# Fitting a helical minibinder to DAD1

The starting design is a 92-residue minibinder of three helices, resting against the largely helical DASH complex subunit DAD1 from Nakaseomyces.

Target sequence: MNKQEISTADKDFIEQRDVLLQEVNELVASILNGLNDLNISLESSISVGKEFEKVSTLWKSFYDGLESVDNEHSDSGED

Starting design: NEFSKLEEILDILKKALAAIKYYVIIFIKKNGGPGNSKDAEKIIEQVEEEQEEVEKLEKVIEKLEKLAEERPDTKLEKIILEALEKLEKVIN

Here is the predicted structure of the unmutated complex.
Amino acid sequence: MNKQEISTADKDFIEQRDVLLQEVNELVASILNGLNDLNISLESSISVGKEFEKVSTLWKSFYDGLESVDNEHSDSGED
Amino acid sequence: NEFSKLEEILDILKKALAAIKYYVIIFIKKNGGPGNSKDAEKIIEQVEEEQEEVEKLEKVIEKLEKLAEERPDTKLEKIILEALEKLEKVIN
Repeated sequence: MNKQEISTADKDFIEQRDVLLQEVNELVASILNGLNDLNISLESSISVGKEFEKVSTLWKSFYDGLESVDNEHSDSGED
Repeated sequence: NEFSKLEEILDILKKALAAIKYYVIIFIKKNGGPGNSKDAEKIIEQVEEEQEEVEKLEKVIEKLEKLAEERPDTKLEKIILEALEKLEKVIN
């Protein structure tokens, strides 16, 4: 707040921040599309049928890990 | 802090991608005749591309963390949390 004036340093900070935030948005979108394509490829591959169960289990474990870092285990976890 | 949480999520994603790549490579070696491995090889390429993108995102997050240390910025923190939520949704 303190400054309604935008100094050169503040302008540089905002510009760097905005460029990096745009890169975050672009990378997240690209990663999301790529993970979706990967999931489709795994489901459609007959040649990985038996190993698909192992991959599916690892994928589920990845999901569970994300949820526990984010908020899932907040329901009753050891928080 | 929210940067640490996002970095942990990205690390877990990297490990999950590496594990998938490992299993698919083993599948190719065990069952890879020329015709049987084409789908698996495509999956390997897809995983490698995702791994590169996740590493790029980690570096961008590190730069943003350094900017946040110079001055607190609630917009930066909000967008980082939104990125975290988006990454969780794609795995449904």

Binder helix 2 runs along the target from Phe13 to Leu42, with helix 3 alongside, while helix 1 meets a later target stretch that includes Trp59 and Phe62. All structures and binding outcomes here come from computation, and none has been measured.

Each mutant is compared with the parent sequence, the best design up to that point. Residues belong to the binder unless marked as the target's.

## The middle and edges of the interface

What happens with K5E, G35V, N36L and V54I, when only Val54 has a steady contact, with target Ile31? The mutant ranks better and becomes the parent sequence. Ile54 keeps that contact, Leu36 reaches target Val48, and Lys30 gains a salt bridge to target Glu51. Added nonpolar contact may help, though no single replacement can take the credit.

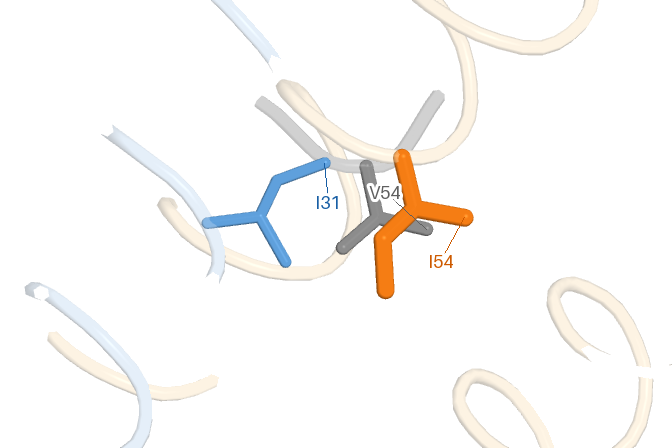
V54I beside target Ile31, with the old side chain gray, the new one orange and target residues blue. Only one of the repeated predictions is pictured each time, with dashes for its possible hydrogen bonds; a bond that most other predictions lack is treated as absent in the text.

How do F27I, L36T, R71L and V90Y fare? Phe27 and Leu36 touch target Val48, Arg71 pairs with target Asp10, and Val90 meets target Leu35 and Tyr63. Predicted affinity falls. The pose shifts, the salt bridge disappears, and neither Thr36 nor Tyr90 holds a steady contact, so several losses could contribute.

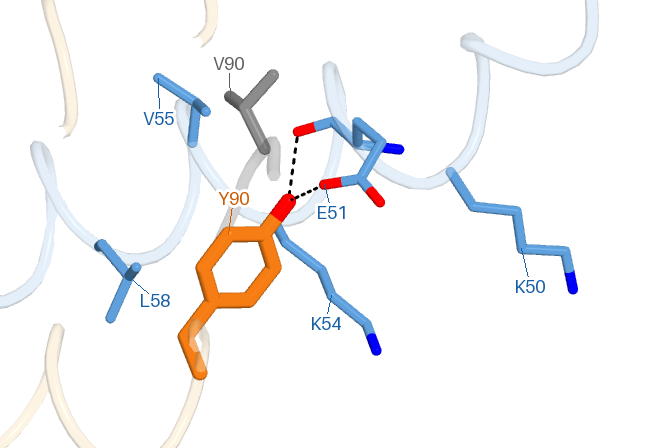
V90Y with target Glu51, Lys54, Val55 and Leu58, the old binder overlaid on the new pose.

What about E53V, L57V and V90A? Glu53 hydrogen-bonds to target Ser30, Leu57 covers target Val24, Leu27 and Ile31, and Val90 sits as before. This mutant ranks far worse. Val53 cannot make the hydrogen bond, Val57 retains only target Leu27, and Ala90 just grazes target Leu32. The smaller side chains probably leave the interface underfilled.

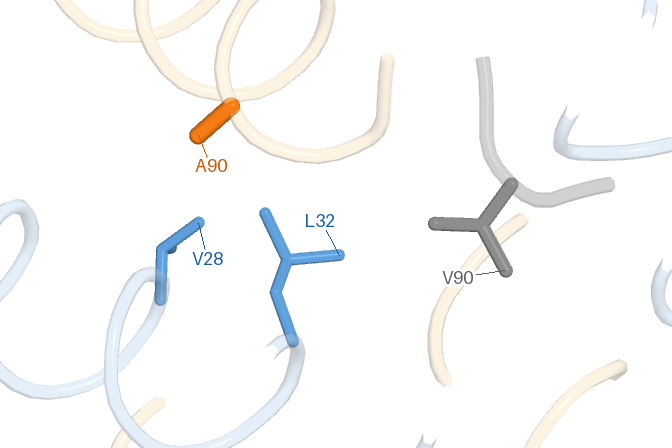
V90A near target Val28 and Leu32, the old binder overlaid on the new pose.

Where do E53K, T74K and L76I lead, given that Glu53 bonds to target Ser30, Thr74 has no steady partner and Leu76 touches target Arg17? The result is a predicted gain, and this becomes the parent sequence. Lys53 bonds to both the side chain and backbone of target Ser30, while Ile76 adds target Leu21. Either may outweigh the loss of Lys30's salt bridge.

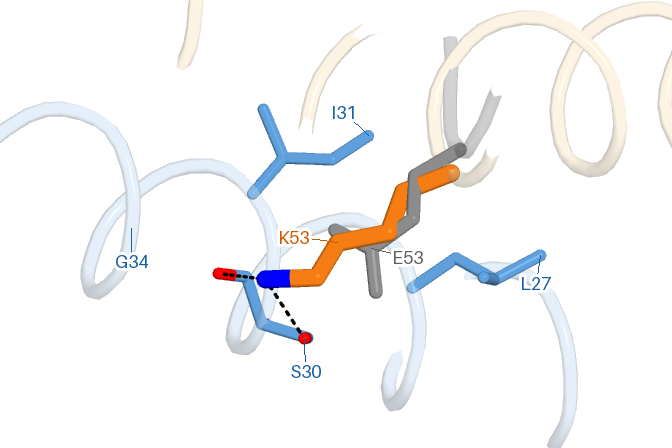
E53K among target Leu27, Ser30, Ile31 and Gly34.

What follows from L36V, Q46L, K56L and K75I? Leu36 touches target Val48, Gln46 bonds to target Ser41, Lys56 lies against target Leu27, and Lys75 pairs with target Asp18 near the like-charged target Arg17. The ranking is about level, so the parent sequence stays. The hydrogen bond and salt bridge go, but all the new side chains still touch the target. Relief of charge repulsion may offset the losses.

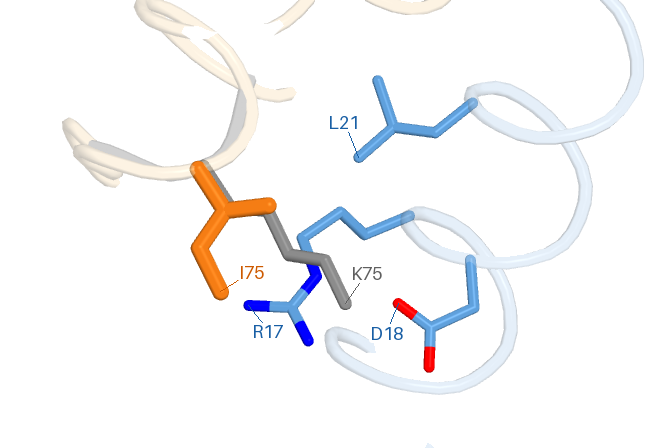
K75I beside target Arg17, Asp18 and Leu21.

## Helix 2 and its neighbors

How does the binder take A19V, L64Y, K86Y and K89R? Leu64 rests on target Leu20 and Leu21, Lys86 touches target Val28, and the others only brush the target. It is expected to be a much weaker binder. Tyr64 adds target Arg17, but Tyr86 loses contact and Ile20 leaves target Val55 and Trp59 as the pose shifts. The aromatic rings may be too bulky for the original fit.

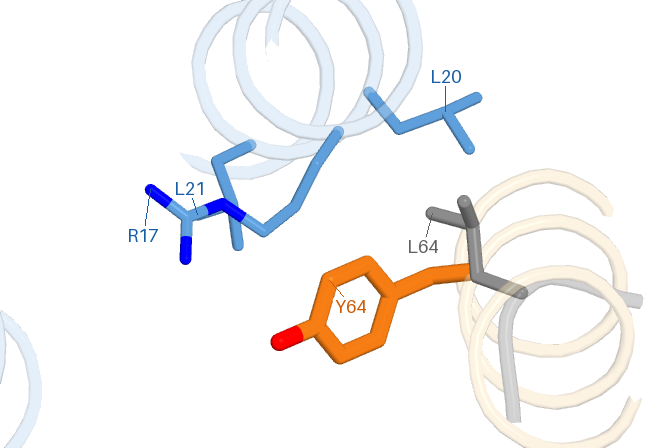
L64Y with target Arg17, Leu20 and Leu21, the old binder overlaid on the new pose.

What comes of V24P, E50Q, L67M and I91V? Val24 touches target Phe52 and Val55, Glu50 meets target Gly34, Leu67 covers target Phe13, Gln16 and Arg17, and Ile91 is peripheral. The mutant ranks lower. Gln50 and Met67 keep their partners, but Pro24 loses its own and the pose moves. Proline lacks the backbone hydrogen a helix needs, making it the likeliest cause.

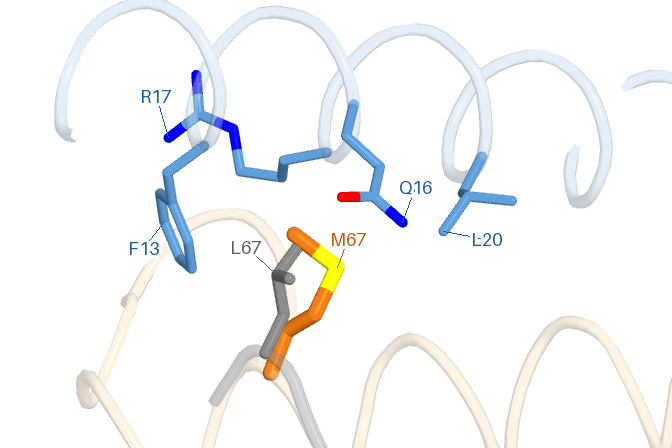
L67M among target Phe13, Gln16, Arg17 and Leu20.

And Q46E, V47I, L57V and R71Y? Gln46 and Val47 touch target Leu38, Leu57 spans target Val24, Leu27 and Ile31, and Arg71 pairs with target Asp10. Predicted affinity falls sharply. Glu46 leaves target Leu38, Tyr71 forms no salt bridge, and Val57 again misses target Val24. Both L57V mutants rank far lower, suggesting that leucine's reach matters.

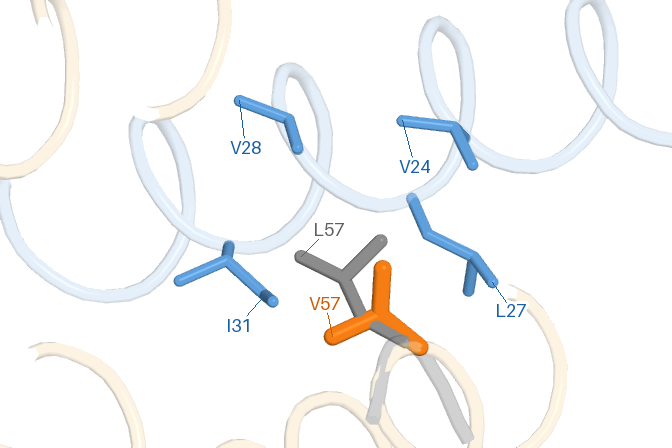
L57V facing target Val24, Leu27, Val28 and Ile31.

What do A16T, V60K, L67F and D73E bring? Ala16 touches target Phe62, Val60 meets target Leu20 and Glu23, and Leu67 and Asp73 both contact target Phe13 and Arg17. They bring a predicted loss, although Lys60 gains a salt bridge to target Glu23. Phe67 leaves target Arg17 and Ile76 leaves target Leu21, so disturbed packing may cost more than the charge pair supplies.

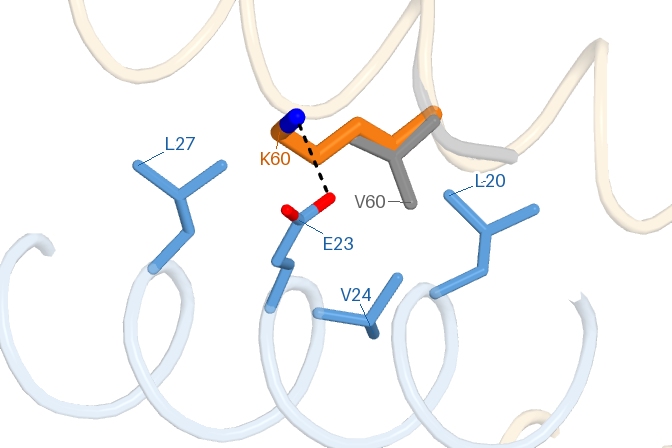
V60K near target Leu20, Glu23, Val24 and Leu27.

How do Y23M, K42W, K53A and N92D compare? Tyr23 touches target Leu58, Lys42 skims target Ser41, Lys53 bonds to target Ser30, and Asn92 makes a backbone hydrogen bond with target Phe62. The mutant ranks worse. Ala53 keeps only target Ile31, Met23 and Asp92 lose contact, and Trp42 adds little. The missing hydrogen bonds are a plausible cause.

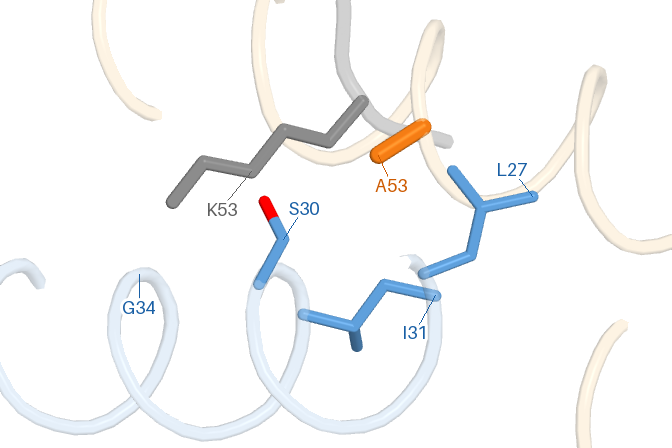
K53A beside target Leu27, Ser30, Ile31 and Gly34.

## Helix 1 and the target's nonpolar surface

What is the effect of I20Q, Y23F, K53R and L87H? Ile20 sits against target Val55, Leu58 and Trp59, Tyr23 against target Leu58, Lys53 against target Ser30, and Leu87 against target Val28 and Leu32. A weaker binder is expected. Arg53 keeps a bond to target Ser30, but the pose shifts, Gln20 moves to target Leu35 and Leu38, and Phe23 and His87 lose contact. Polar side chains probably suit the greasy sites at 20 and 87 poorly.

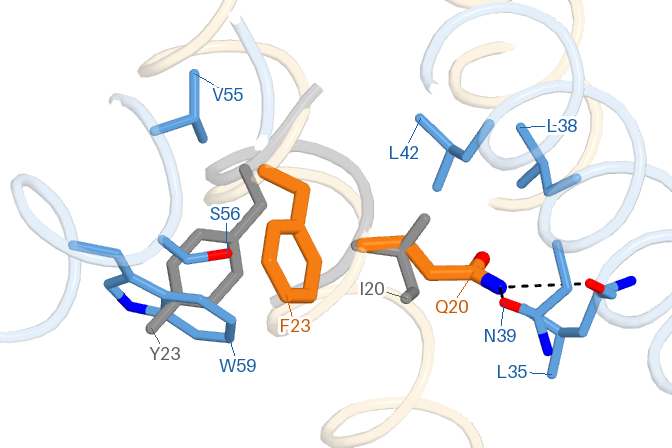
I20Q and Y23F with target Leu35, Leu38, Val55 and Trp59, the old binder overlaid on the new pose.

What about L13F, V24A and I76Y, where Leu13 touches target Leu35, Val24 meets target Phe52 and Val55, and Ile76 meets target Arg17 and Leu21? Predicted affinity falls. In a shifted pose Phe13 finds a broad nonpolar patch, but Ala24 and Tyr76 abandon their old partners and Ile20 leaves target Trp59. The new contacts apparently fail to repay those lost.

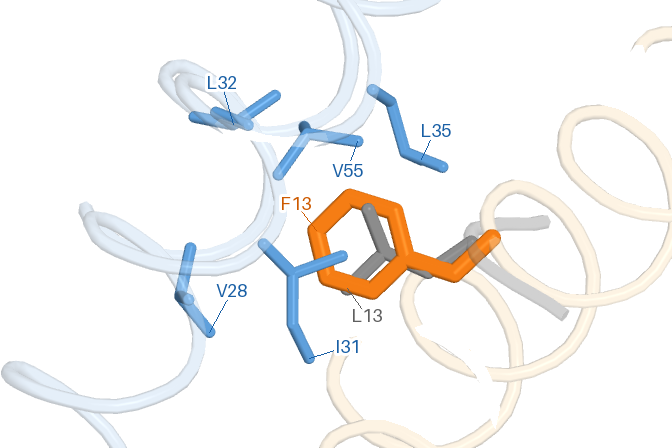
L13F among target Val28, Ile31, Leu32, Leu35 and Val55, the old binder overlaid on the new pose.

## Around target Arg17 and Leu21

How do F27W, L67S and R71E turn out? Phe27 touches target Glu51 and Phe52, Leu67 covers target Phe13, Gln16 and Arg17, and Arg71 pairs with target Asp10. The mutant ranks lower. Trp27 adds target Val48, and Ser67 and Glu71 hydrogen-bond to target Arg17. These gains probably cannot replace leucine's nonpolar cover and the lost salt bridge.

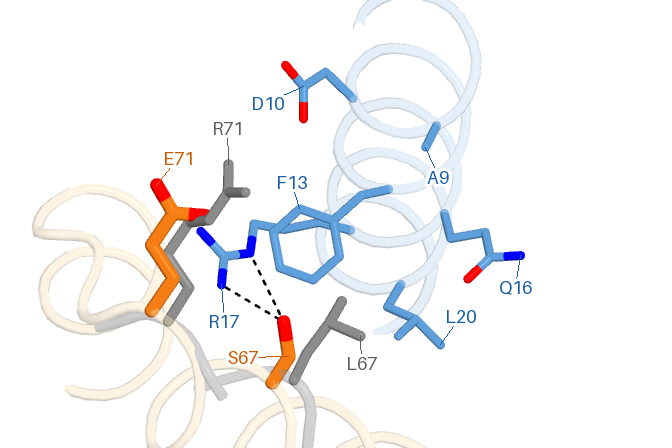
L67S and R71E near target Asp10, Phe13, Gln16 and Arg17.

What happens with K56L, L64K and I76V, when Lys56 touches target Leu27 and both Leu64 and Ile76 touch target Leu21? The predicted loss is large. Lys64 bonds to the backbone of target Leu20 but brings a charge among nonpolar residues, and Val76 no longer reaches target Leu21. These look likelier causes than K56L, which also appears in a mutant that ranks level.

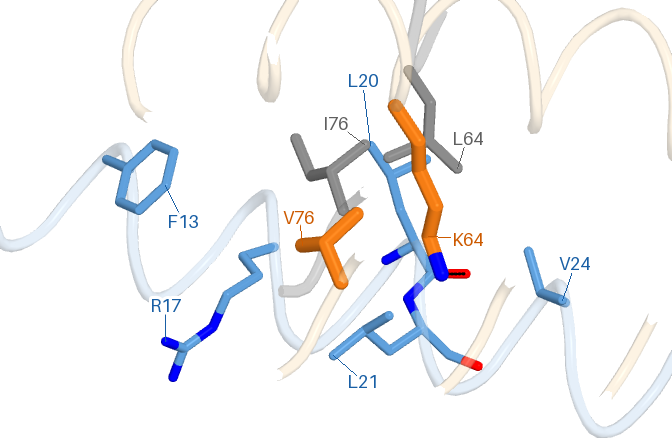
L64K and I76V with target Arg17, Leu20, Leu21 and Val24.

Where do I76W, V90S and I91K leave the design? Ile76 meets target Arg17 and Leu21, Val90 meets target Leu32 and Tyr63, and Ile91 makes only glancing contact. It ranks far worse. Trp76 trades target Leu21 for target Phe13, and Ser90 scarcely reaches target Leu32. Both sites seem to favor a medium-sized aliphatic side chain.

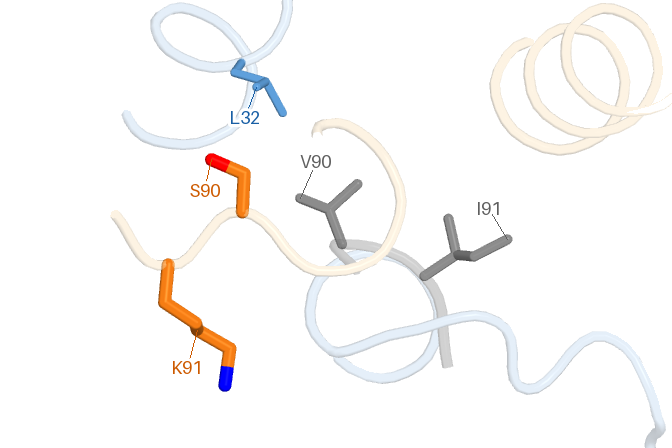
V90S and I91K with target Leu32, the old binder overlaid on the new pose.

What do K53V, V60E, L64Y and K75Y do? Lys53 bonds to target Ser30, Val60 touches target Leu20 and Glu23, Leu64 touches target Leu20 and Leu21, and Lys75 pairs with target Asp18. Predicted affinity falls steeply. No reliable pose emerges, so contacts cannot explain the result, though Glu60 might repel target Glu23, and Val53 and Tyr64 each recur from mutants that rank far lower.

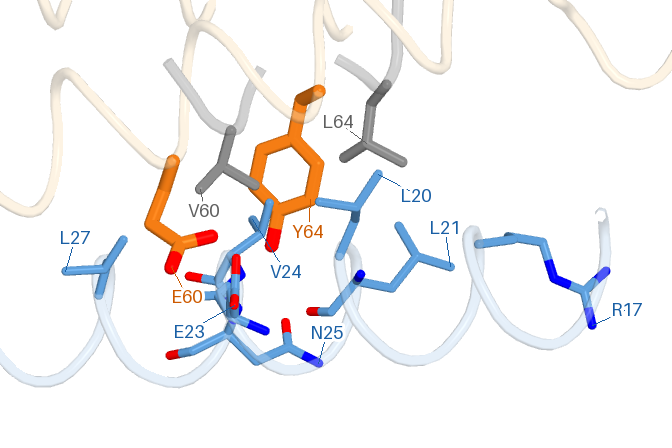
L64Y and V60E near target Leu20, Leu21 and Glu23, the mutant overlaid on the earlier pose.

## Toward the target's bend

How do I43V, I54V, I76D and I91R rank? Ile43 touches target Ser41, Leu42 and Phe52, Ile54 meets target Ile31, Ile76 meets target Arg17 and Leu21, and Ile91 stays peripheral. They rank far lower. Val43 loses target Phe52, and Asp76 forms a salt bridge with target Arg17 but gives up target Leu21. Nonpolar contact again seems worth more than a new charge pair.

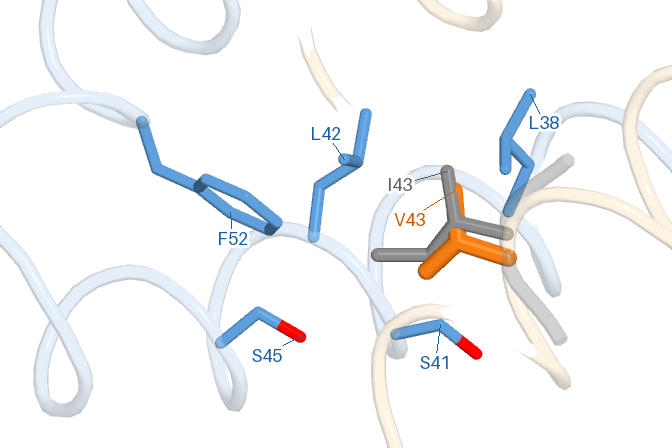
I43V beside target Leu38, Ser41, Leu42 and Phe52.

What about I20V, A40Y and D73E? Ile20 lies on target Val55, Leu58 and Trp59, Ala40 brushes target Phe52, and Asp73 pairs with target Arg17. Predicted affinity is essentially unchanged, and the parent sequence stands. Val20 keeps target Trp59 and Glu73 keeps the salt bridge. Tyr40 reaches target Ser45, Val48 and Phe52, but Leu36 loses target Val48, so the changes may cancel.

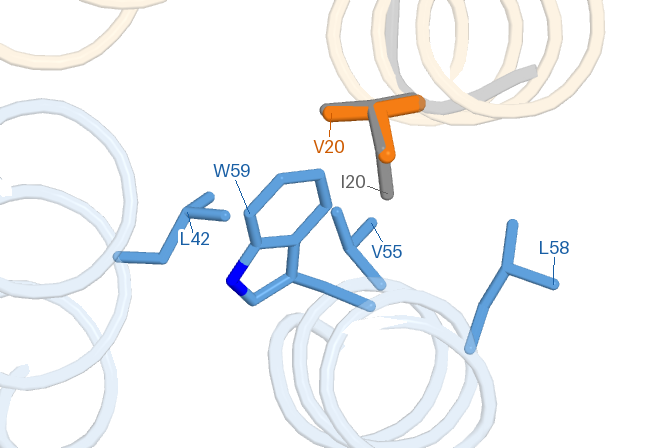
I20V near target Leu42, Val55, Leu58 and Trp59.

What comes of D39E, Q46M, L67M and K86Q? Asp39 grazes target Ser45, Gln46 touches target Leu38 and bonds to target Ser41, Leu67 covers target Phe13, Gln16 and Arg17, and Lys86 meets target Val28. The mutant is expected to be a stronger binder and becomes the parent sequence. Glu39 reaches target Ser45, Val48 and Phe52, and Met46 lies along target Asp37, Leu38 and Ser41. Since Met67 and Gln86 keep their partners, wider contact at 39 and 46 is the likelier explanation.

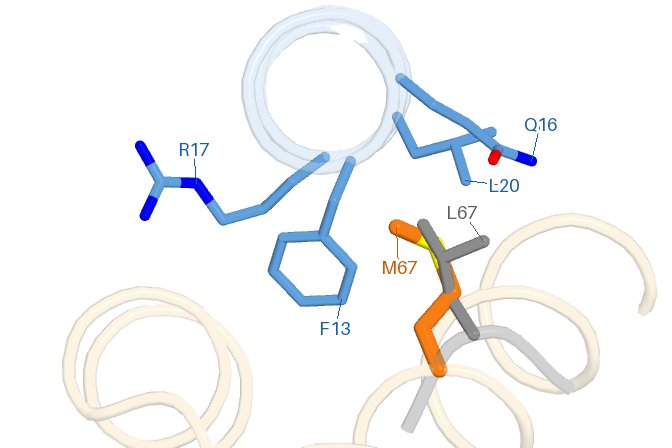
L67M against target Phe13, Gln16, Arg17 and Leu20.

## What DAD1 asks of a binder

That mutant is the best design overall and ranks far better than the start, with a confidently predicted interface. It carries K5E, G35V, N36L, D39E, Q46M, E53K, V54I, L67M, T74K, L76I and K86Q.

Final design: NEFSELEEILDILKKALAAIKYYVIIFIKKNGGPVLSKEAEKIIEMVEEEQEKIEKLEKVIEKLEKMAEERPDKKIEKIILEALEQLEKVIN

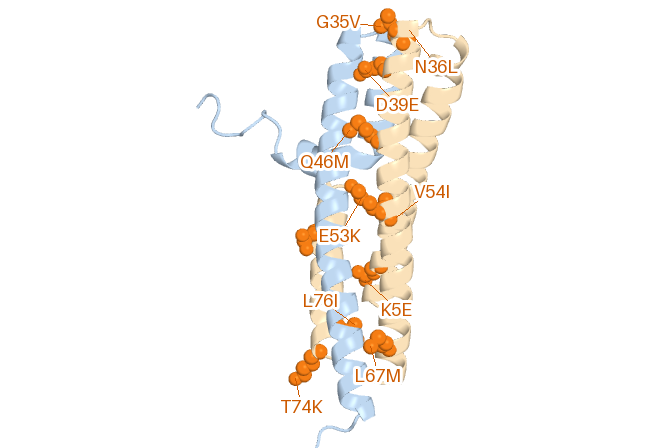
The final complex, with the target pale blue, the binder pale orange and side chains that differ from the start as orange spheres.

Because replacements come in groups, each position's role is inferred. The predictions favor well-fitted aliphatic side chains along the target's nonpolar stripe: Leu57 against target Val24, Leu27 and Ile31, Leu64 and Ile76 against target Leu21, and Leu87 and Val90 against target Leu32. Position 67 accepts leucine or methionine. On helix 1, they favor isoleucine or valine at 20 against target Trp59, with Val24 nearby.

Toward the target's bend, they favor the reach of Leu36, Glu39, Ile43 and Met46. The favored polar contacts are Lys53 with target Ser30, Arg71 with target Asp10, and an acidic residue at 73 with target Arg17.

The predictions argue against shrinking 57, 76 or 90, placing aromatic rings or charges at 64 or 76, putting proline in helix 1, and giving up fitted nonpolar contact to gain a salt bridge.